Scientist: A tryptophan juts from the helical site on our target, 30S ribosomal protein S3, offering a broad ring to an 88-residue minibinder with two helices.

The target sequence is MDYFIVFVTTVTGLYFHWWLYVRIKRWMDRDLALSLAGQDQARRDYMLERLDEARRQGVKRRDLPRWLERTAADYPAS

The starting binder is HHHEDEEERRKLKERLIAILEKAIEISNAQHAIMTGLTSKELYDFYAKRGNLKRAKEVVGVYLSIASAAQIGMNSILTSALIKVKNLD

The two are predicted to dock like this:
Amino acid sequence: MDYFIVFVTTVTGLYFHWWLYVRIKRWMDRDLALSLAGQDQARRDYMLERLDEARRQGVKRRDLPRWLERTAADYPAS
Amino acid sequence: HHHEDEEERRKLKERLIAILEKAIEISNAQHAIMTGLTSKELYDFYAKRGNLKRAKEVVGVYLSIASAAQIGMNSILTSALIKVKNLD
């Protein structure tokens, strides 16, 4: 049996699903940050900047919700 | 020899058909398994935060993207299978 085609199909399929999973997780991170900001535009801009800062610091995706919640609580109440 | 050459071609054609049919089967199984796992994770993420409406929306968007990709993969593999079946 020639396994080359089966091997290529299997590897391509696994790679695509991994790539899609990574893209969806990045989208979820943005959605989480904006959900904490609500409808206020200034707070939304702040939370997106804080998400970029978390990425620069290398905050693990597992810790990202707590990190964003913490920084949302620090947003000036004025 | 024509007889021996014709027998080898027939065996090769039958083997290629079986391989392509297996590739389609594997592609469909991967799609079902991976979308099941991913959609469960996406849904649980939003549901644990009390946002069931958003959970359904996110899963729907993900499944639409994954289904479109699966349709494209099946189209490629099925076209190859039909082409092989039409070989002499």

Colleague: Every structure and binding verdict here comes from computation, with no experimental measurement behind it. Each mutant alters the binder and is compared with the working design, the best one so far.

Scientist: Take R15P, Y46F, R49K and L77Y together. Binder Tyr46 rests on target Met28 and hydrogen-bonds to Asp31. The others only graze the target: Arg15 at Met1 and Asp2, Arg49 at Leu32 and Pro65, Leu77 at Thr9. Does this mutant bind better?

Colleague: No, it is predicted to bind worse, with no reliable pose. Phenylalanine lacks the hydroxyl for that hydrogen bond, and proline may distort the first helix, but neither change is isolated.

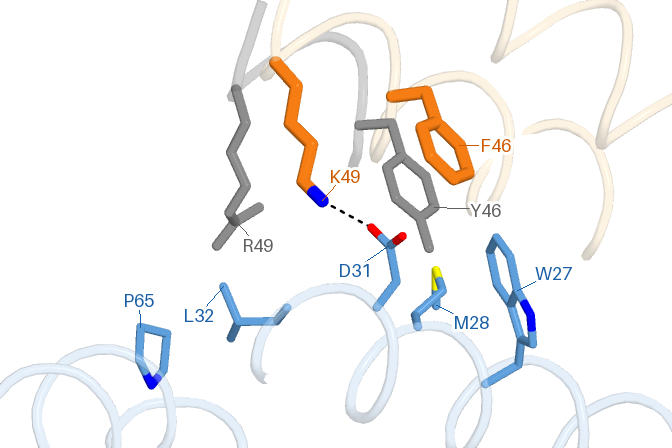
Y46F and R49K near target Met28, Asp31 and Pro65, with old side chains gray, new ones orange and target residues blue. Each close-up shows one of several predicted models, with close polar atoms joined by dashes; the description keeps to bonds found in a majority of the models.

Scientist: Met73, on the binder's second helix, brushes target Thr12. Does M73I disrupt association?

Colleague: No, predicted association is essentially unaffected. Isoleucine makes no lasting target contact, and there was probably little to lose.

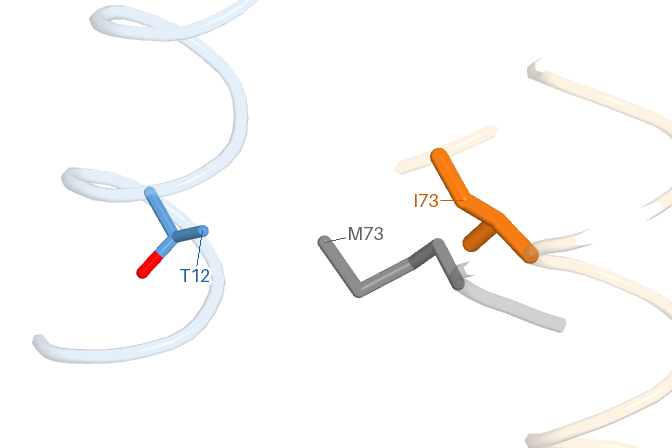
M73I beside target Thr12.

Scientist: Ile19, on the first helix, lies against target Asp2 and Ile5. With I19F, would the binder hold on more firmly?

Colleague: No, about as firmly as before in the prediction. Phenylalanine meets the same two residues, so its extra bulk seems to add nothing.

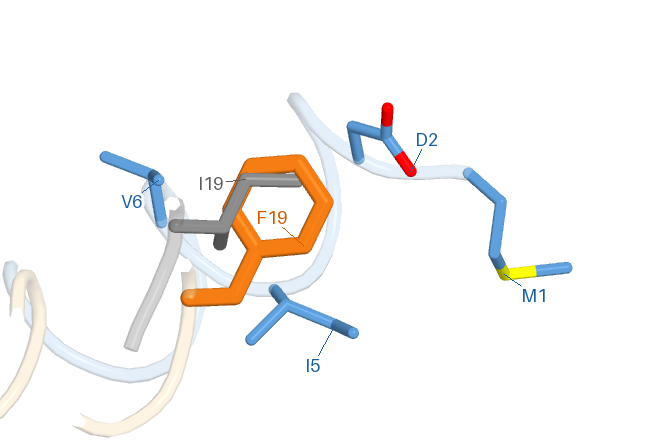
I19F beside target Asp2 and Ile5.

Scientist: First-helix His31 just reaches target His17. Would binding be better or worse after H31I?

Colleague: Worse, the model suggests, and the binder's placement becomes uncertain. Such a faint original contact doesn't explain the loss.

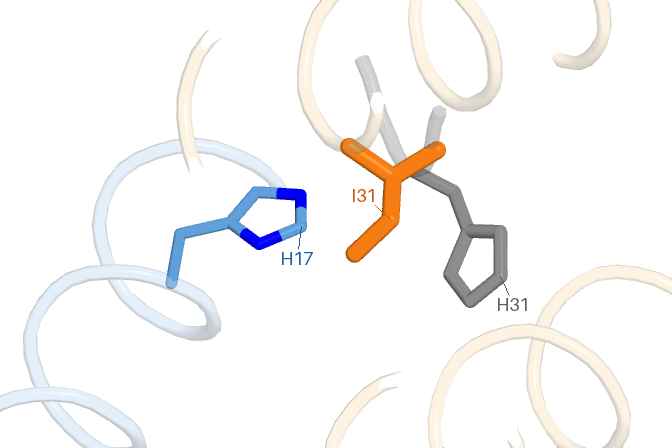
H31I beside target His17.

Scientist: Consider Q30E, R54H, Y62I and M73T. Binder Gln30 hydrogen-bonds to the backbone of target Thr10 and covers Gly13. On the second helix, Arg54 lies on target Trp27 and forms a salt bridge with Asp31, Tyr62 meets target Leu20 and Ile24, and Met73 skims Thr12. Is this an upgrade?

Colleague: No, it's a predicted downgrade, without a dependable pose. Charged glutamate cannot donate a hydrogen bond as glutamine can, and histidine is a short, mostly neutral substitute for arginine. Either could matter, as could the other two changes.

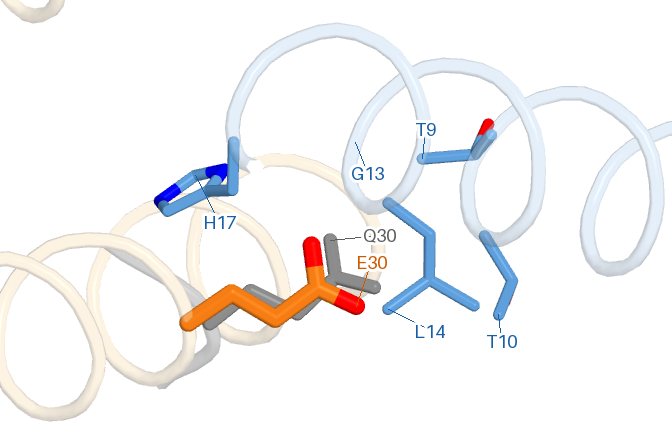
Q30E near target Thr10 and Gly13.

Scientist: Does the binder do better with R49L? That first-helix arginine only grazes target Leu32 and Pro65.

Colleague: No, computed binding is about the same. Leucine settles against Pro65, but this small nonpolar contact at the edge apparently counts for little.

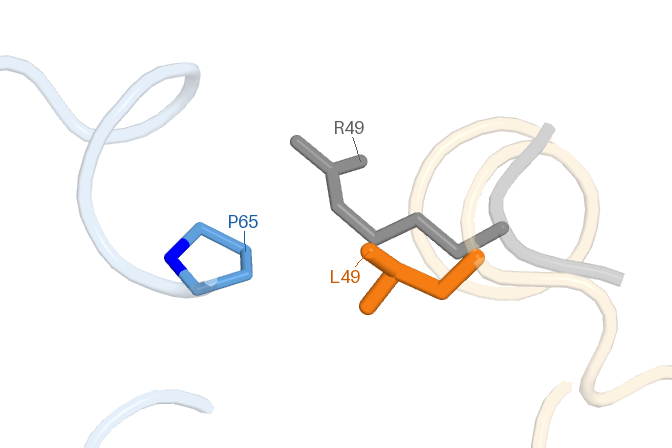
R49L beside target Pro65, with the old binder laid onto the new pose.

Scientist: First-helix Glu41 leans on target Tyr21, hydrogen-bonds to it and forms a salt bridge with Lys25. Does E41Y disrupt association?

Colleague: Yes, association is predicted to suffer, and no clear pose emerges. Tyrosine is bulkier and uncharged, so losing the salt bridge is a plausible cause.

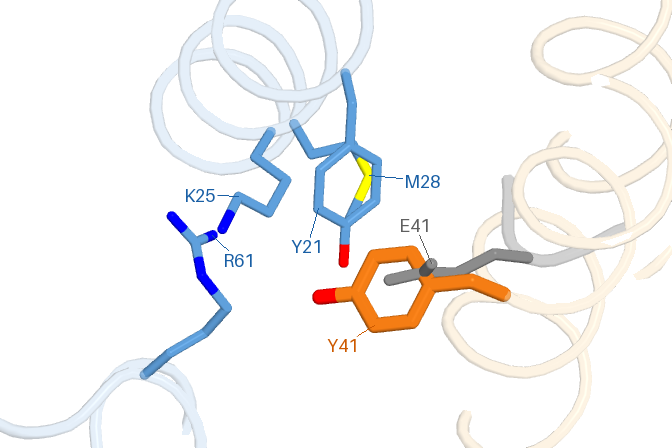
E41Y near target Tyr21, Lys25 and Arg61.

Scientist: Suppose E41L replaces that same partner of target Tyr21 and Lys25, alongside R15L, K22R and I26M. Those three touch the target lightly: Arg15 at Met1 and Asp2, Lys22 at Val6, Ile26 at Val6 and Thr10. Would the hold be firmer?

Colleague: No, the expected hold is less firm, again with no trustworthy placement. Leucine, like tyrosine, removes the carboxylate, which fits a need for glutamate, though the accompanying changes may contribute.

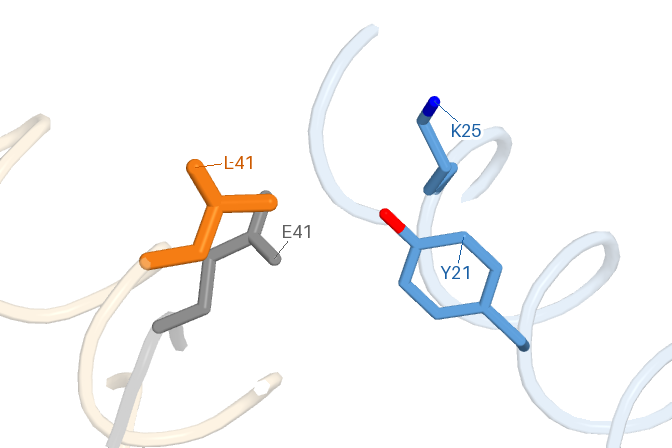
E41L near target Tyr21 and Lys25.

Scientist: Now combine L20M, L42F, F45W and V58E. Binder Leu20 brushes target Ile5, Leu42 sits against target Ile24 and Met28, Phe45 against Met28, and Val58 against Trp27. Better or worse?

Colleague: Neither, predicted binding is similar. Met20 has no stable target contact, Phe42 and Glu58 keep their predecessors' partners, and Trp45 adds target Leu32. This patch seems to accept larger rings, although gains and losses could be cancelling.

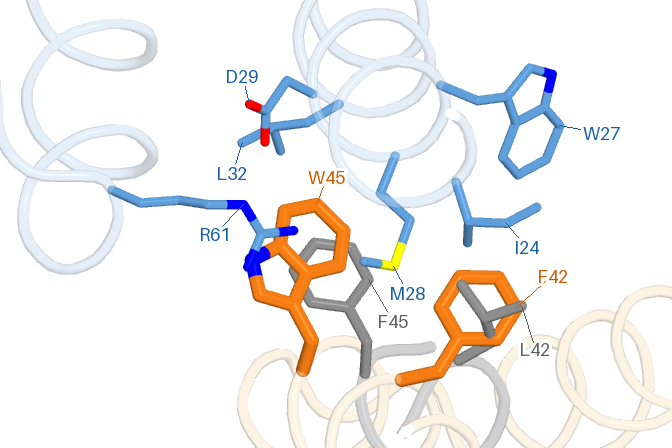
L42F and F45W near target Ile24, Met28 and Leu32.

Scientist: L20P puts proline in the first helix, where leucine just reaches target Ile5. Is that an upgrade?

Colleague: No, it's a sideways move in the model. Proline makes no persistent target contact. It usually strains a helix, and the contacts don't explain why it is tolerated here.

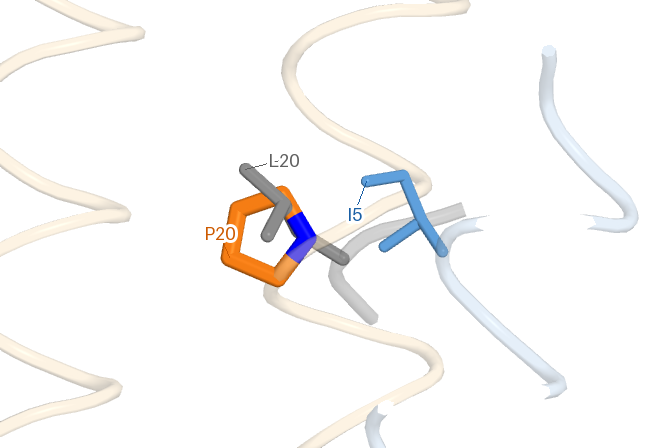
L20P beside target Ile5.

Scientist: Met34, midway along the binder's first helix, rests on target His17. Does M34L bind better?

Colleague: Yes, it is predicted to bind better, and this becomes the working design. Leucine still rests on His17, while salt bridges appear elsewhere, from binder Arg15 to target Asp2 and from binder Arg49 to target Glu69. The less flexible side chain may seat the helix more favorably.

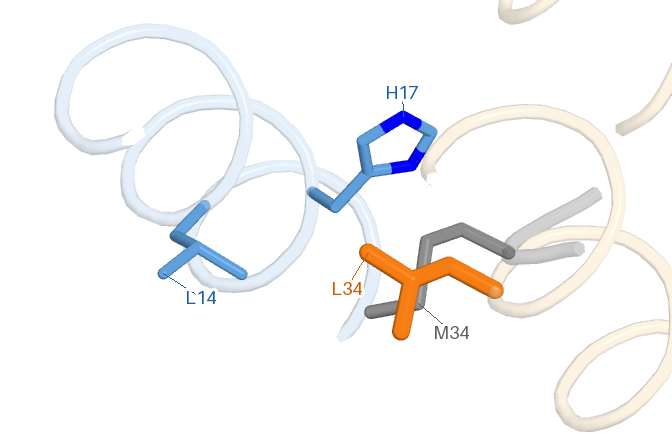
M34L near target Leu14 and His17.

Scientist: On that design, first-helix Ala23 nestles against target Thr9. Does A23H disrupt association?

Colleague: Yes, modelled association weakens. Histidine finds no steady partner, and binder Lys22 loses target Val6, although binder Thr38 and Arg49 gain contact with target Tyr21 and Pro65, respectively. The ring is probably too large for the space alanine fills.

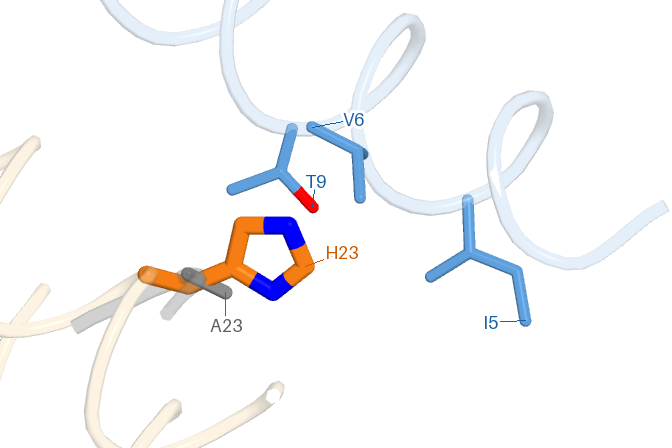
A23H near target Val6 and Thr9.

Scientist: What about E41Y with Leu34 in place? Binder Glu41 still has its hydrogen bond and packing with target Tyr21 and its salt bridge to Lys25. Would tyrosine hold more firmly?

Colleague: No, far less firmly by prediction, with no convincing pose. The same change loses on two backgrounds, strengthening the inference that this spot suits a carboxylate.

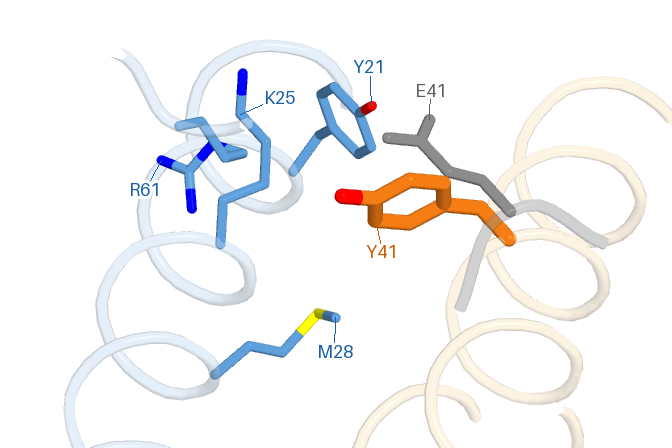
E41Y among target Tyr21, Lys25, Met28 and Arg61.

Scientist: Binder Ala69, on the second helix, touches target Phe16. Would binding be better or worse after A69H?

Colleague: Better, as computed, so A69H joins M34L in the working design. Histidine keeps the Phe16 contact, while binder Arg49 loses its salt bridge to target Glu69. A ring probably offers phenylalanine more surface than a methyl group does.

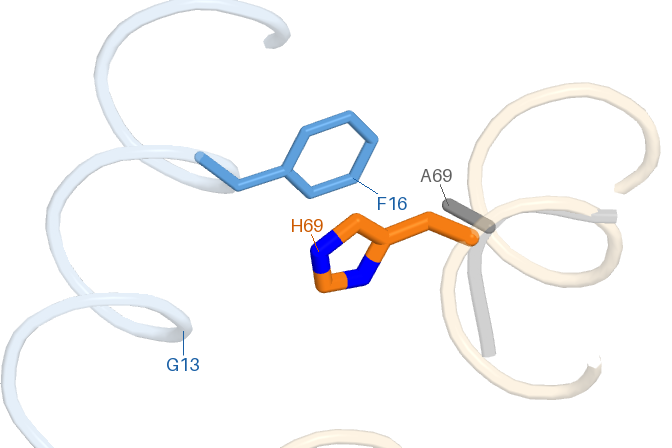
A69H near target Gly13 and Phe16.

Scientist: Take I19A, T38V, L42I and Y62H together. Binder Ile19 lies on target Asp2 and Ile5, Thr38 grazes Tyr21, Leu42 meets target Ile24 and Met28, and Tyr62 covers target Leu20 and Ile24. Is this an upgrade?

Colleague: Yes, a large predicted upgrade, and all four enter the working design. Ala19 keeps only Asp2, Val38 now presses on Tyr21, and Ile42 and His62 retain the old partners. Binder Glu41 switches its salt bridge from target Lys25 to Arg61, and binder Gln30 loses contact with target Leu14. Trading threonine's hydroxyl for a methyl may suit the tyrosine ring, but no single change can take the credit.

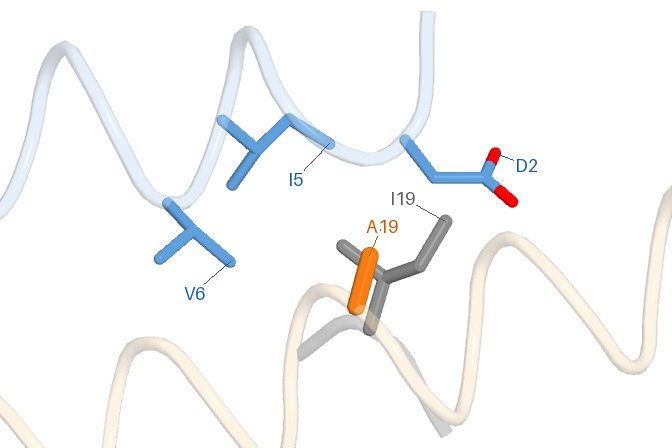
I19A near target Asp2, Ile5 and Val6.

Scientist: Binder Leu34 lies against target His17. Does L34I improve binding?

Colleague: No, the prediction is about the same, so leucine stays. Isoleucine keeps His17, and binder Gln30 regains target Leu14. Either branched nonpolar side chain appears to fit.

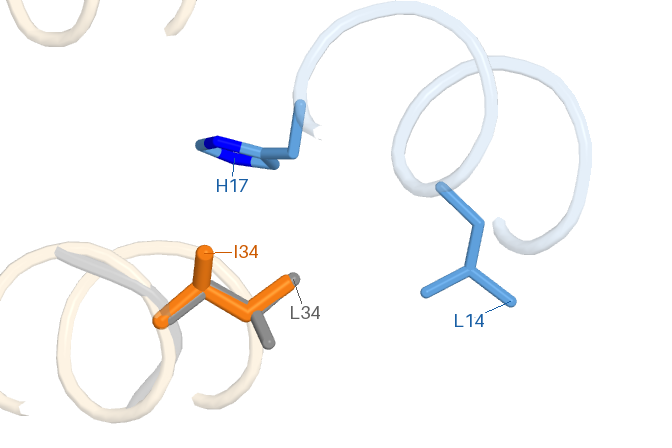
L34I near target Leu14 and His17.

Scientist: Binder Gln30 still hydrogen-bonds to the backbone of target Thr10 and covers Gly13. Does Q30I disrupt association?

Colleague: No, association is expected to be largely unaffected. Isoleucine gives up the hydrogen bond but fits against target Thr10, Gly13 and Leu14, which may compensate.

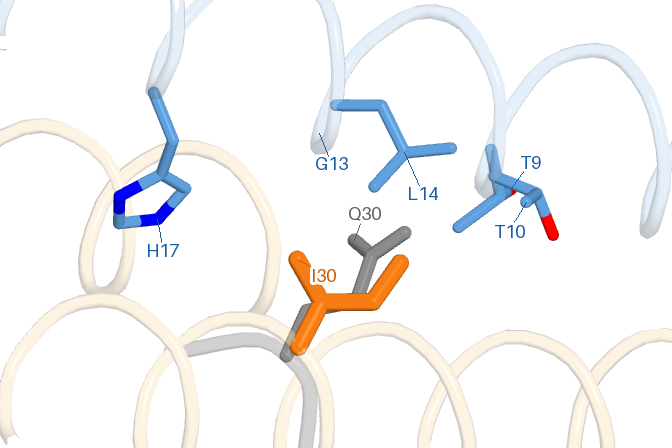
Q30I near target Thr10, Gly13 and Leu14.

Scientist: If Q30M instead replaces that glutamine over target Thr10 and Gly13, would the hold be firmer?

Colleague: No, the modelled hold is about as firm, so glutamine remains. Methionine touches the same three residues as isoleucine, again suggesting that packing can stand in for the hydrogen bond.

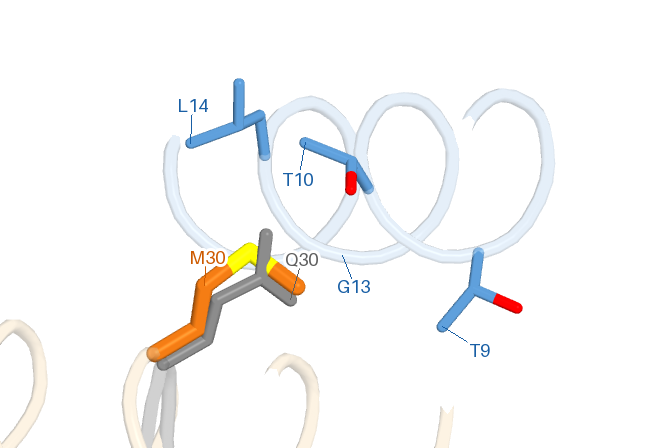
Q30M near target Thr10, Gly13 and Leu14.

Scientist: Which design comes out best overall?

Colleague: The one carrying I19A, M34L, T38V, L42I, Y62H and A69H. It is predicted to bind far better than the start, with a confidently modelled interface.

Its sequence is HHHEDEEERRKLKERLIAALEKAIEISNAQHAILTGLVSKEIYDFYAKRGNLKRAKEVVGVHLSIASAHQIGMNSILTSALIKVKNLD

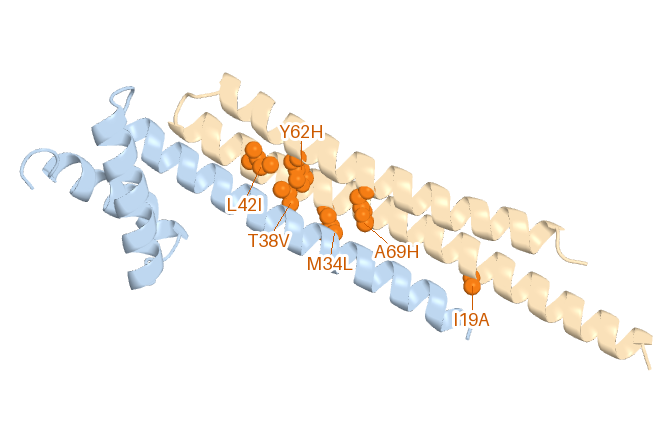
The whole final complex, with the target pale blue, the binder pale orange and side chains that differ from the start as orange spheres.

Scientist: So what does this target want from a binder?

Colleague: Along the first helix, the predictions favor compact nonpolar side chains: alanine at 23 against target Thr9, and leucine or isoleucine at 34 against His17. Ala19, Val38 and Ile42 are favored as a group with second-helix His62. Position 30 accepts glutamine, isoleucine or methionine over target Gly13, and binder Phe45 covers target Met28.

On the second helix, they favor histidine over alanine at 69, against target Phe16. Binder His62 and Ile65 cover target Leu20, while binder Arg54, Val58 and Val61 gather around target Trp27.

Among polar contacts, the clearest preference is for Glu41, which engages target Tyr21 and a nearby positive charge. Binder Arg15 pairs with target Asp2, and binder Tyr46 and Arg54 with target Asp31, though those three are only ever changed in combinations. The predictions argue against removing the carboxylate at 41, crowding position 23 or replacing His31 with isoleucine.